Biochemist: What is the target, and where does the antibody sit on it? Here are the sequences.

Target: MCTVDSALQDDCISLVQRRDAEGAYLIRIGTLQTVVTISLRRTWGSRTAFRQSHAIKTPRQPCPNWSCAPEAETPGDALRKAIIGLTMHYRKAVGEGHSPAEEWLVPGN

Starting antibody Fv: VH: EVQLVESGGGLVQPGGSLRLSCAASGFSVSDYGIHWVRQAPGKGLEWVARITLYLGKTNYADSVKGRFTISADTSKNTAYLQMNSLRAEDTAVYYCARGKSRALPGILAYWGQGTLVTVSS VL: DIQMTQSPSSLSASVGDRVTITCRASQDIDIFLAWYQQKPGKAPKLLIYSAKRLQSGVPSRFSGSGSGTDFTLTISSLQPEDFATYYCQQDYESPYTFGQGTKVEIK

Computed backbone of the complex, before any changes:
Amino acid sequence: MCTVDSALQDDCISLVQRRDAEGAYLIRIGTLQTVVTISLRRTWGSRTAFRQSHAIKTPRQPCPNWSCAPEAETPGDALRKAIIGLTMHYRKAVGEGHSPAEEWLVPGN
Amino acid sequence: EVQLVESGGGLVQPGGSLRLSCAASGFSVSDYGIHWVRQAPGKGLEWVARITLYLGKTNYADSVKGRFTISADTSKNTAYLQMNSLRAEDTAVYYCARGKSRALPGILAYWGQGTLVTVSS
Amino acid sequence: DIQMTQSPSSLSASVGDRVTITCRASQDIDIFLAWYQQKPGKAPKLLIYSAKRLQSGVPSRFSGSGSGTDFTLTISSLQPEDFATYYCQQDYESPYTFGQGTKVEIK
């Protein structure tokens, strides 16, 4: 099981602000300046849901990476799932030679 | 030209301490991940630790957690591995390596020559 | 931690042979897999990253394939300088773990 501290160890994010009491984590991805907020809340059945202020859409993706199952067993697992969903696509695109662009981060409604 | 030069290896008794240095040139240690990877005699590669100064992060392999500390000094452009409570199984050649890019920080594109650490009575 | 398992542990081959080395991850690591070559007394050298991308300066006889949990390094026509030990390594998440290595020896 992943802890919140462990989830924040991703080498492609910077932590802007950590608000554990509110379940909110403000991060930047790679060299991008846009701040992405990941919000956690407990759900029925003692699981944790996440919401993210932005999804990522790189040139290699047909659509943004909004999760169809935005929840996990624990807060750490949920945060990890949200973060890796963003950083995995970022890393693939840069690794394939695309230059990072702020437009990759698509705000939610 | 990117270069990494390790130093500080030697013979040390079990329970002892040693500090390895990784002097970098051709780039700033504040801009890339710096890793330590070790190889025991006749054995494979084992990732040990990394520091990403630009993110303020460190991480360690479970085998060394609590005993080893990775750090860096930007004014000297040098990373360090402080090794405490050394054990015989820590005997290895220790390499420092640099990540390929900020997006591919775990891909070890540049390596030093290695420095031998021997832990024995 | 993600465990990386290579096979075979060693192999013997002749110059000109096609050589295939496999690597399996203990969990889905997508494409975040690198291959390294190491000759005796030398530091490892990066060959392949992101499963299939060839590092600059690496001969085109080296290729990588796979995604998820199963990955392959192929040397299409083995050359004398290719006798070495090969390691896979995941870069999906730290700790960035290596496989045990595959020693390629001259027959």

Structural biologist: It is an SH2 domain-containing protein from Alphaproteobacteria. The site includes a loop around target D11, a patch at G30 and T31, and a helix carrying M88, R91, K92 and V94. Numbering is sequential along each chain, with no antibody scheme. All structures and outcomes here come from computer predictions, not measurements.

Biochemist: We compare each variant with the best design so far, the template. What does heavy-chain G106→Q do?

Structural biologist: This CDR-H3 glycine has no consistent target contact. With glutamine, predicted binding is improved, and the variant becomes the template. Q106 only grazes target D11 and R91, but heavy-chain A103 and L104 gain contacts with target P100 and V94, while contacts with target Q9 disappear. The benefit may come from the loop settling differently.

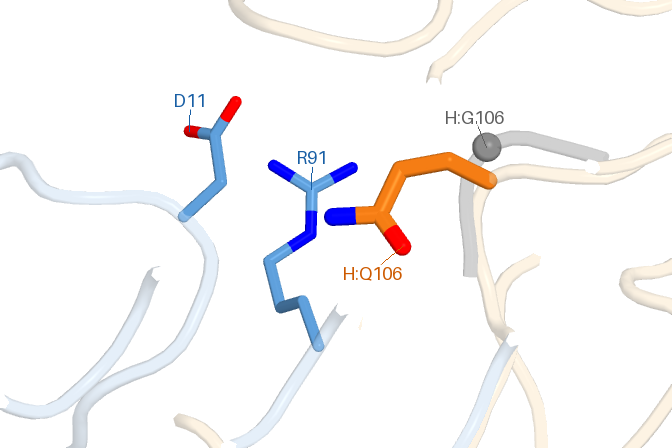
Heavy-chain G106→Q beside target D11 and R91, with the old side chain gray, the new one orange and target residues blue. Each close-up shows one of several predicted models, with close polar atoms joined by dashes; only those that persist from model to model count as bonds in the text.

Biochemist: And heavy-chain R50→T?

Structural biologist: The arginine, in CDR-H2, forms a salt bridge with target D11. Predicted binding is essentially unchanged, so the template stays. Threonine makes no lasting contact, but light-chain S94 gains a hydrogen bond to that aspartate, which may compensate.

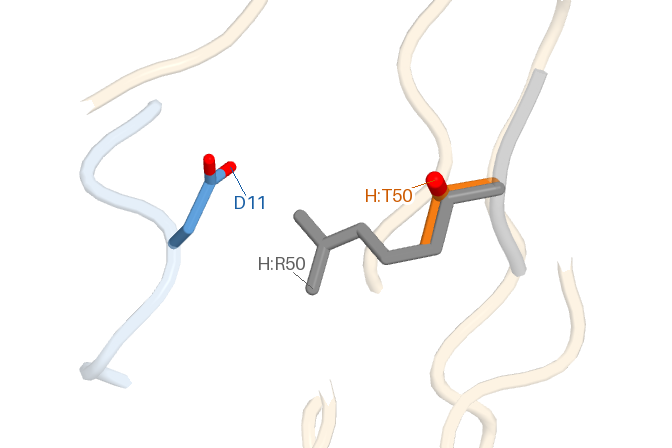
Heavy-chain R50→T with target D11.

Biochemist: What about light-chain Y92→P together with E93→N?

Structural biologist: In CDR-L3, Y92 rests against target M88 and hydrogen-bonds through its backbone to target R91, while E93 brushes target D11 and R80. The variant is predicted to bind worse. Proline keeps the backbone bond but loses the methionine contact, and asparagine makes only glancing contacts. Losing the aromatic ring could matter, though the two mutations cannot be separated.

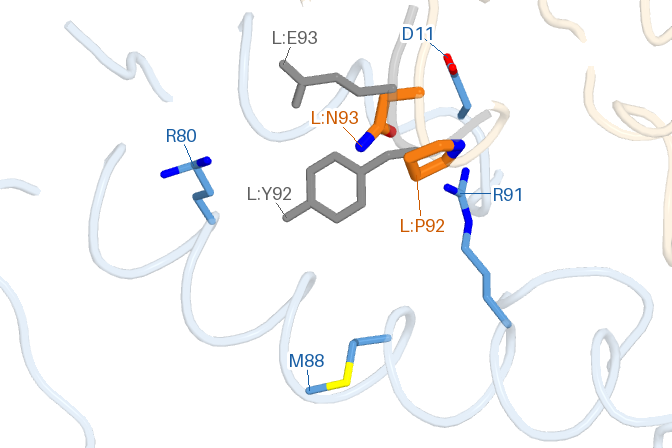
Light-chain Y92→P and E93→N with target D11, R80, M88 and R91.

Biochemist: How does light-chain S50→E fare?

Structural biologist: This CDR-L2 serine lies against target G95 and hydrogen-bonds to its backbone. Predicted affinity is about the same, and serine is retained. Glutamate loses that bond and only skims the end of the helix. Gains elsewhere, including heavy-chain Q106 settling against target R91, may offset the loss.

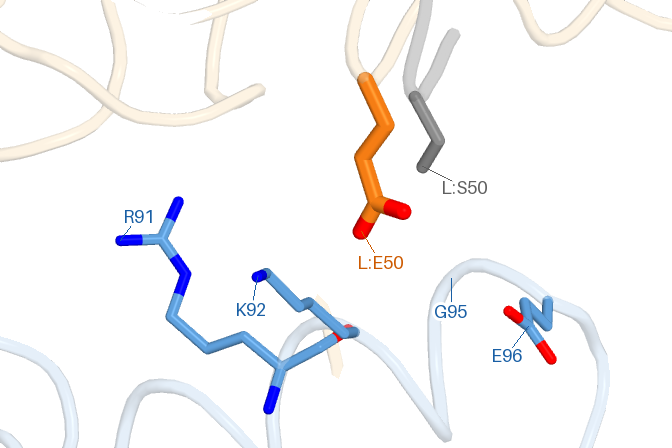
Light-chain S50→E with target R91, K92, G95 and E96.

Biochemist: What happens with light-chain D30→G and Y96→A?

Structural biologist: D30, in CDR-L1, forms a salt bridge with target K92, and Y96, in CDR-L3, hydrogen-bonds to target D11. Predicted binding is greatly reduced. Neither small replacement holds a contact with the target. Removing the tyrosine may leave the aspartate poorly supported, and glycine may loosen CDR-L1, but either mutation could dominate.

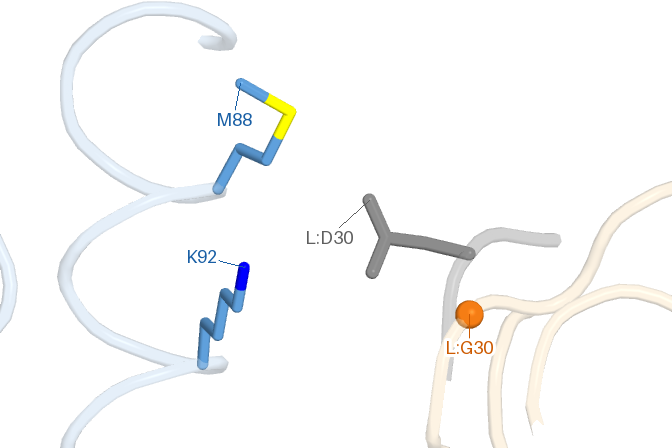
Light-chain D30→G with target M88 and K92.

Biochemist: And heavy-chain A103→S with light-chain F32→E?

Structural biologist: The CDR-H3 alanine touches target P100, and the CDR-L1 phenylalanine lies across target M88, R91 and K92. Predicted affinity is far lower. The antibody cannot be placed reliably, so there are no new contacts to interpret. Both mutations make a nonpolar contact residue polar, which plausibly disrupts the fit.

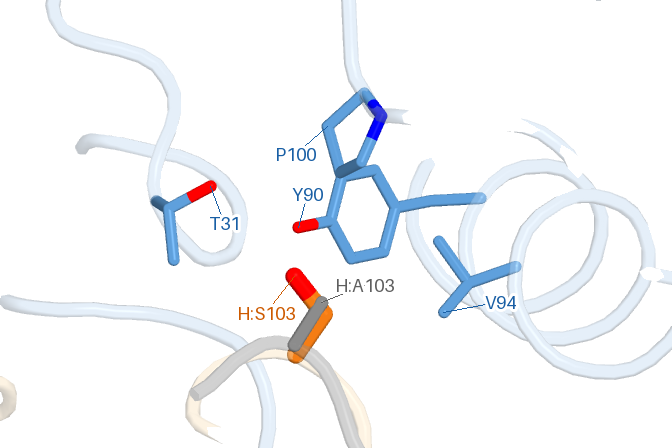
Heavy-chain A103→S with target T31, Y90, V94 and P100.

Biochemist: What about heavy-chain K100→P with light-chain D91→T?

Structural biologist: The CDR-H3 lysine has no stable target contact. The CDR-L3 aspartate meets target R91 through both a salt bridge and a backbone hydrogen bond. This variant is predicted to bind better, and both mutations join the template. Threonine keeps only the backbone bond, proline stays off the target, and heavy-chain Y54 gains a contact with target T31. The salt bridge thus appears dispensable here. Proline might stiffen CDR-H3 usefully, but neither mutation can be credited alone.

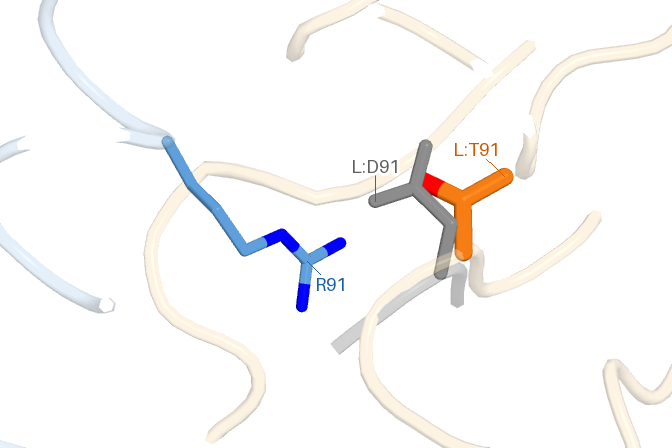
Light-chain D91→T with target R91.

Biochemist: What does light-chain F32→R do?

Structural biologist: The ring still covers target M88, R91 and K92. With arginine, predicted binding is sharply reduced, and no trustworthy arrangement of the complex emerges. Phenylalanine probably suits the methionine and the hydrocarbon stems of the two basic residues, whereas arginine brings another positive charge. Glutamate also fares badly here, albeit in a pair, which suggests a need for nonpolar surface.

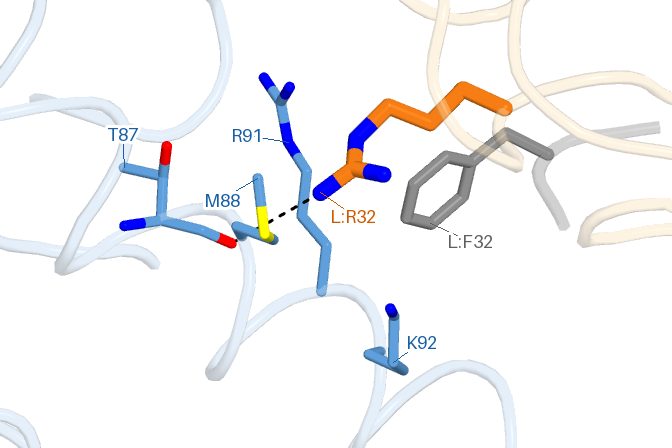
Light-chain F32→R with target T87, M88, R91 and K92.

Biochemist: And light-chain S50→T?

Structural biologist: Serine still touches target G95 and bonds to its backbone. Predicted binding is effectively unchanged, so the template stands. Threonine preserves both interactions, presumably because it also carries a hydroxyl, and its extra methyl adds no contact.

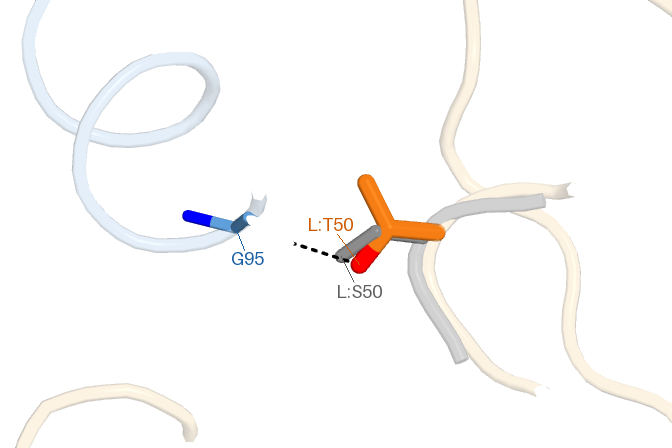
Light-chain S50→T with target G95.

Biochemist: How about heavy-chain L55→H with light-chain D30→W?

Structural biologist: The CDR-H2 leucine nestles against target C12 and G30, while the aspartate pairs with target K92. The variant is predicted to bind much worse. Histidine keeps the leucine's contacts and adds hydrogen bonds to target S14 and the I13 backbone, but tryptophan hardly reaches the lysine. Heavy-chain Y54 and A103 also lose their contacts with target T31 and V94. The bulkier residues may shift the interface at a cost the new bonds cannot repay.

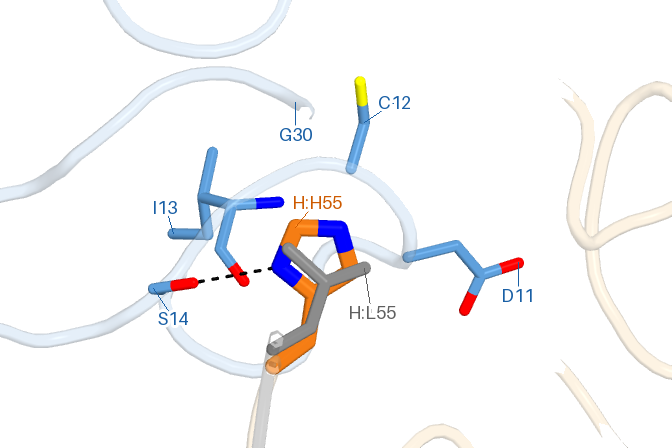
Heavy-chain L55→H with target D11, C12, I13, S14 and G30.

Biochemist: What comes of heavy-chain L104→K?

Structural biologist: This CDR-H3 leucine sits against target V94. Predicted affinity is lower with lysine. It still reaches the valine, but light-chain I31 loses its contact with target K92. A charged side chain is probably a poorer partner for a nonpolar spot on an already basic helix.

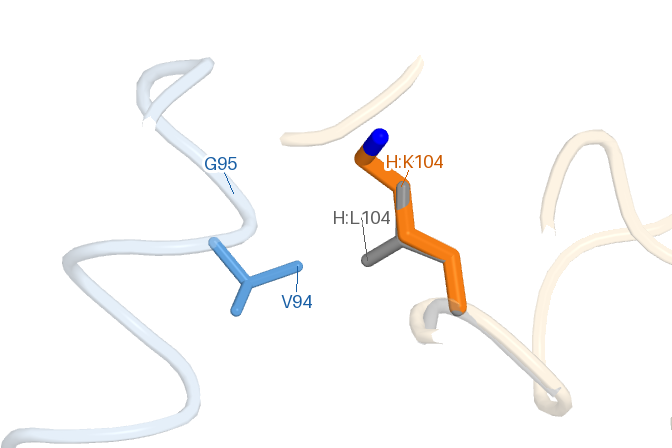
Heavy-chain L104→K with target V94 and G95.

Biochemist: And heavy-chain R102→I?

Structural biologist: The arginine, also in CDR-H3, leans on target T31. Predicted binding is reduced. Isoleucine keeps that contact, and heavy-chain L55 gains one with target I13, so the contacts do not explain the result.

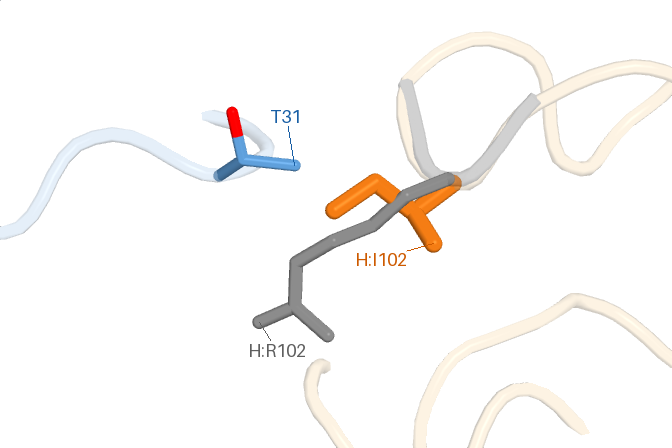
Heavy-chain R102→I with target T31.

Biochemist: What does heavy-chain Y54→W do?

Structural biologist: This CDR-H2 tyrosine also touches target T31. The tryptophan variant is predicted to bind worse. The new ring leaves the threonine and merely brushes target S14, while heavy-chain L55 moves from target C12 and G30 to that serine. The larger ring seems to displace the loop.

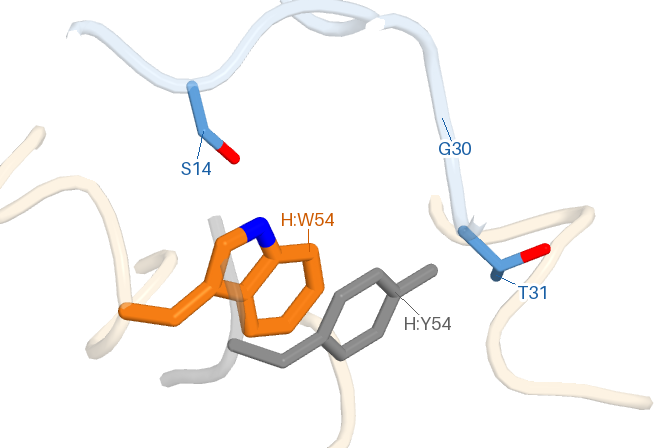
Heavy-chain Y54→W with target S14, G30 and T31.

Biochemist: How does heavy-chain L55→I fare with light-chain D30→W?

Structural biologist: In the template, the leucine contacts target C12 and G30, and the aspartate bridges to target K92. Predicted affinity is much lower. Isoleucine trades the leucine's contacts for a backbone hydrogen bond to target S14, and tryptophan lies against target M88. Tryptophan is a suspect because both variants containing it do poorly, but both also remove the leucine.

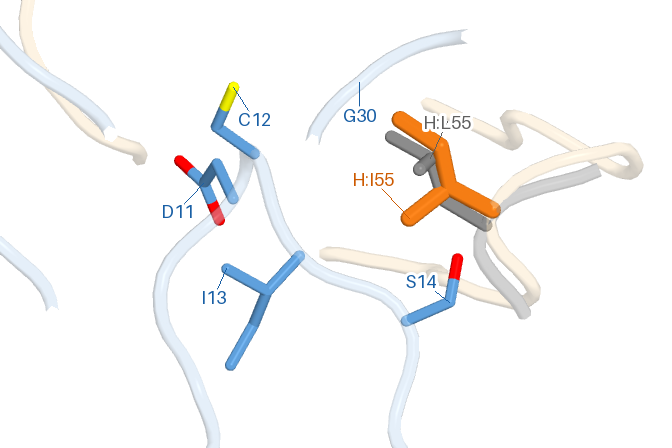
Heavy-chain L55→I with target D11, C12, I13, S14 and G30.

Biochemist: What about light-chain D30→N alone?

Structural biologist: This replaces the salt-bridge partner of target K92 with a neutral residue of similar shape. Predicted binding is about unchanged, and the template keeps aspartate. Asparagine contacts target M88 instead. The charge therefore seems optional, and its loss alone is unlikely to explain the large drops in the paired variants.

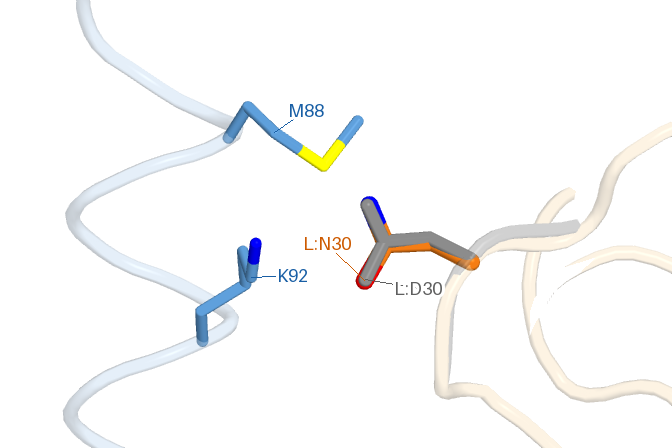
Light-chain D30→N with target M88 and K92.

Biochemist: Which design is best overall?

Structural biologist: The template carrying heavy-chain G106→Q and K100→P with light-chain D91→T. It is predicted to bind far better than the starting antibody, and its interface is modelled with confidence.

Its sequence: VH: EVQLVESGGGLVQPGGSLRLSCAASGFSVSDYGIHWVRQAPGKGLEWVARITLYLGKTNYADSVKGRFTISADTSKNTAYLQMNSLRAEDTAVYYCARGPSRALPQILAYWGQGTLVTVSS VL: DIQMTQSPSSLSASVGDRVTITCRASQDIDIFLAWYQQKPGKAPKLLIYSAKRLQSGVPSRFSGSGSGTDFTLTISSLQPEDFATYYCQQTYESPYTFGQGTKVEIK

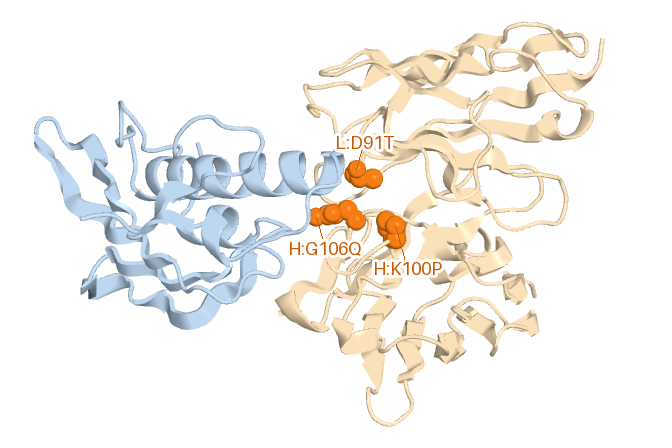
The whole final complex, with the target pale blue, the antibody pale orange and side chains that differ from the start as orange spheres.

Biochemist: So what does this target want from a binder?

Structural biologist: Along the target helix, the predictions favor nonpolar contacts. The clearest case is light-chain F32 across target M88, R91 and K92, followed by heavy-chain L104 against target V94. Light-chain Y92 and heavy-chain A103 may help too, though that evidence comes from paired mutations. Around target C12, G30 and T31, they favor tyrosine at heavy-chain 54, arginine at 102 and, less certainly, leucine at 55. Target D11 appears to want polar partners, such as light-chain Y96.

The predictions also favor glutamine at heavy-chain 106, and heavy-chain P100 together with light-chain T91, perhaps for their effects on loop shape. Individual salt bridges seem less important, since heavy-chain 50 and light-chain 30 and 91 each accept a neutral residue. Light-chain 50 tolerates threonine or glutamate.

The mutations to avoid, by these predictions, put charge at light-chain 32 or lysine at heavy-chain 104, enlarge the ring at heavy-chain 54, or combine tryptophan at light-chain 30 with replacement of heavy-chain L55.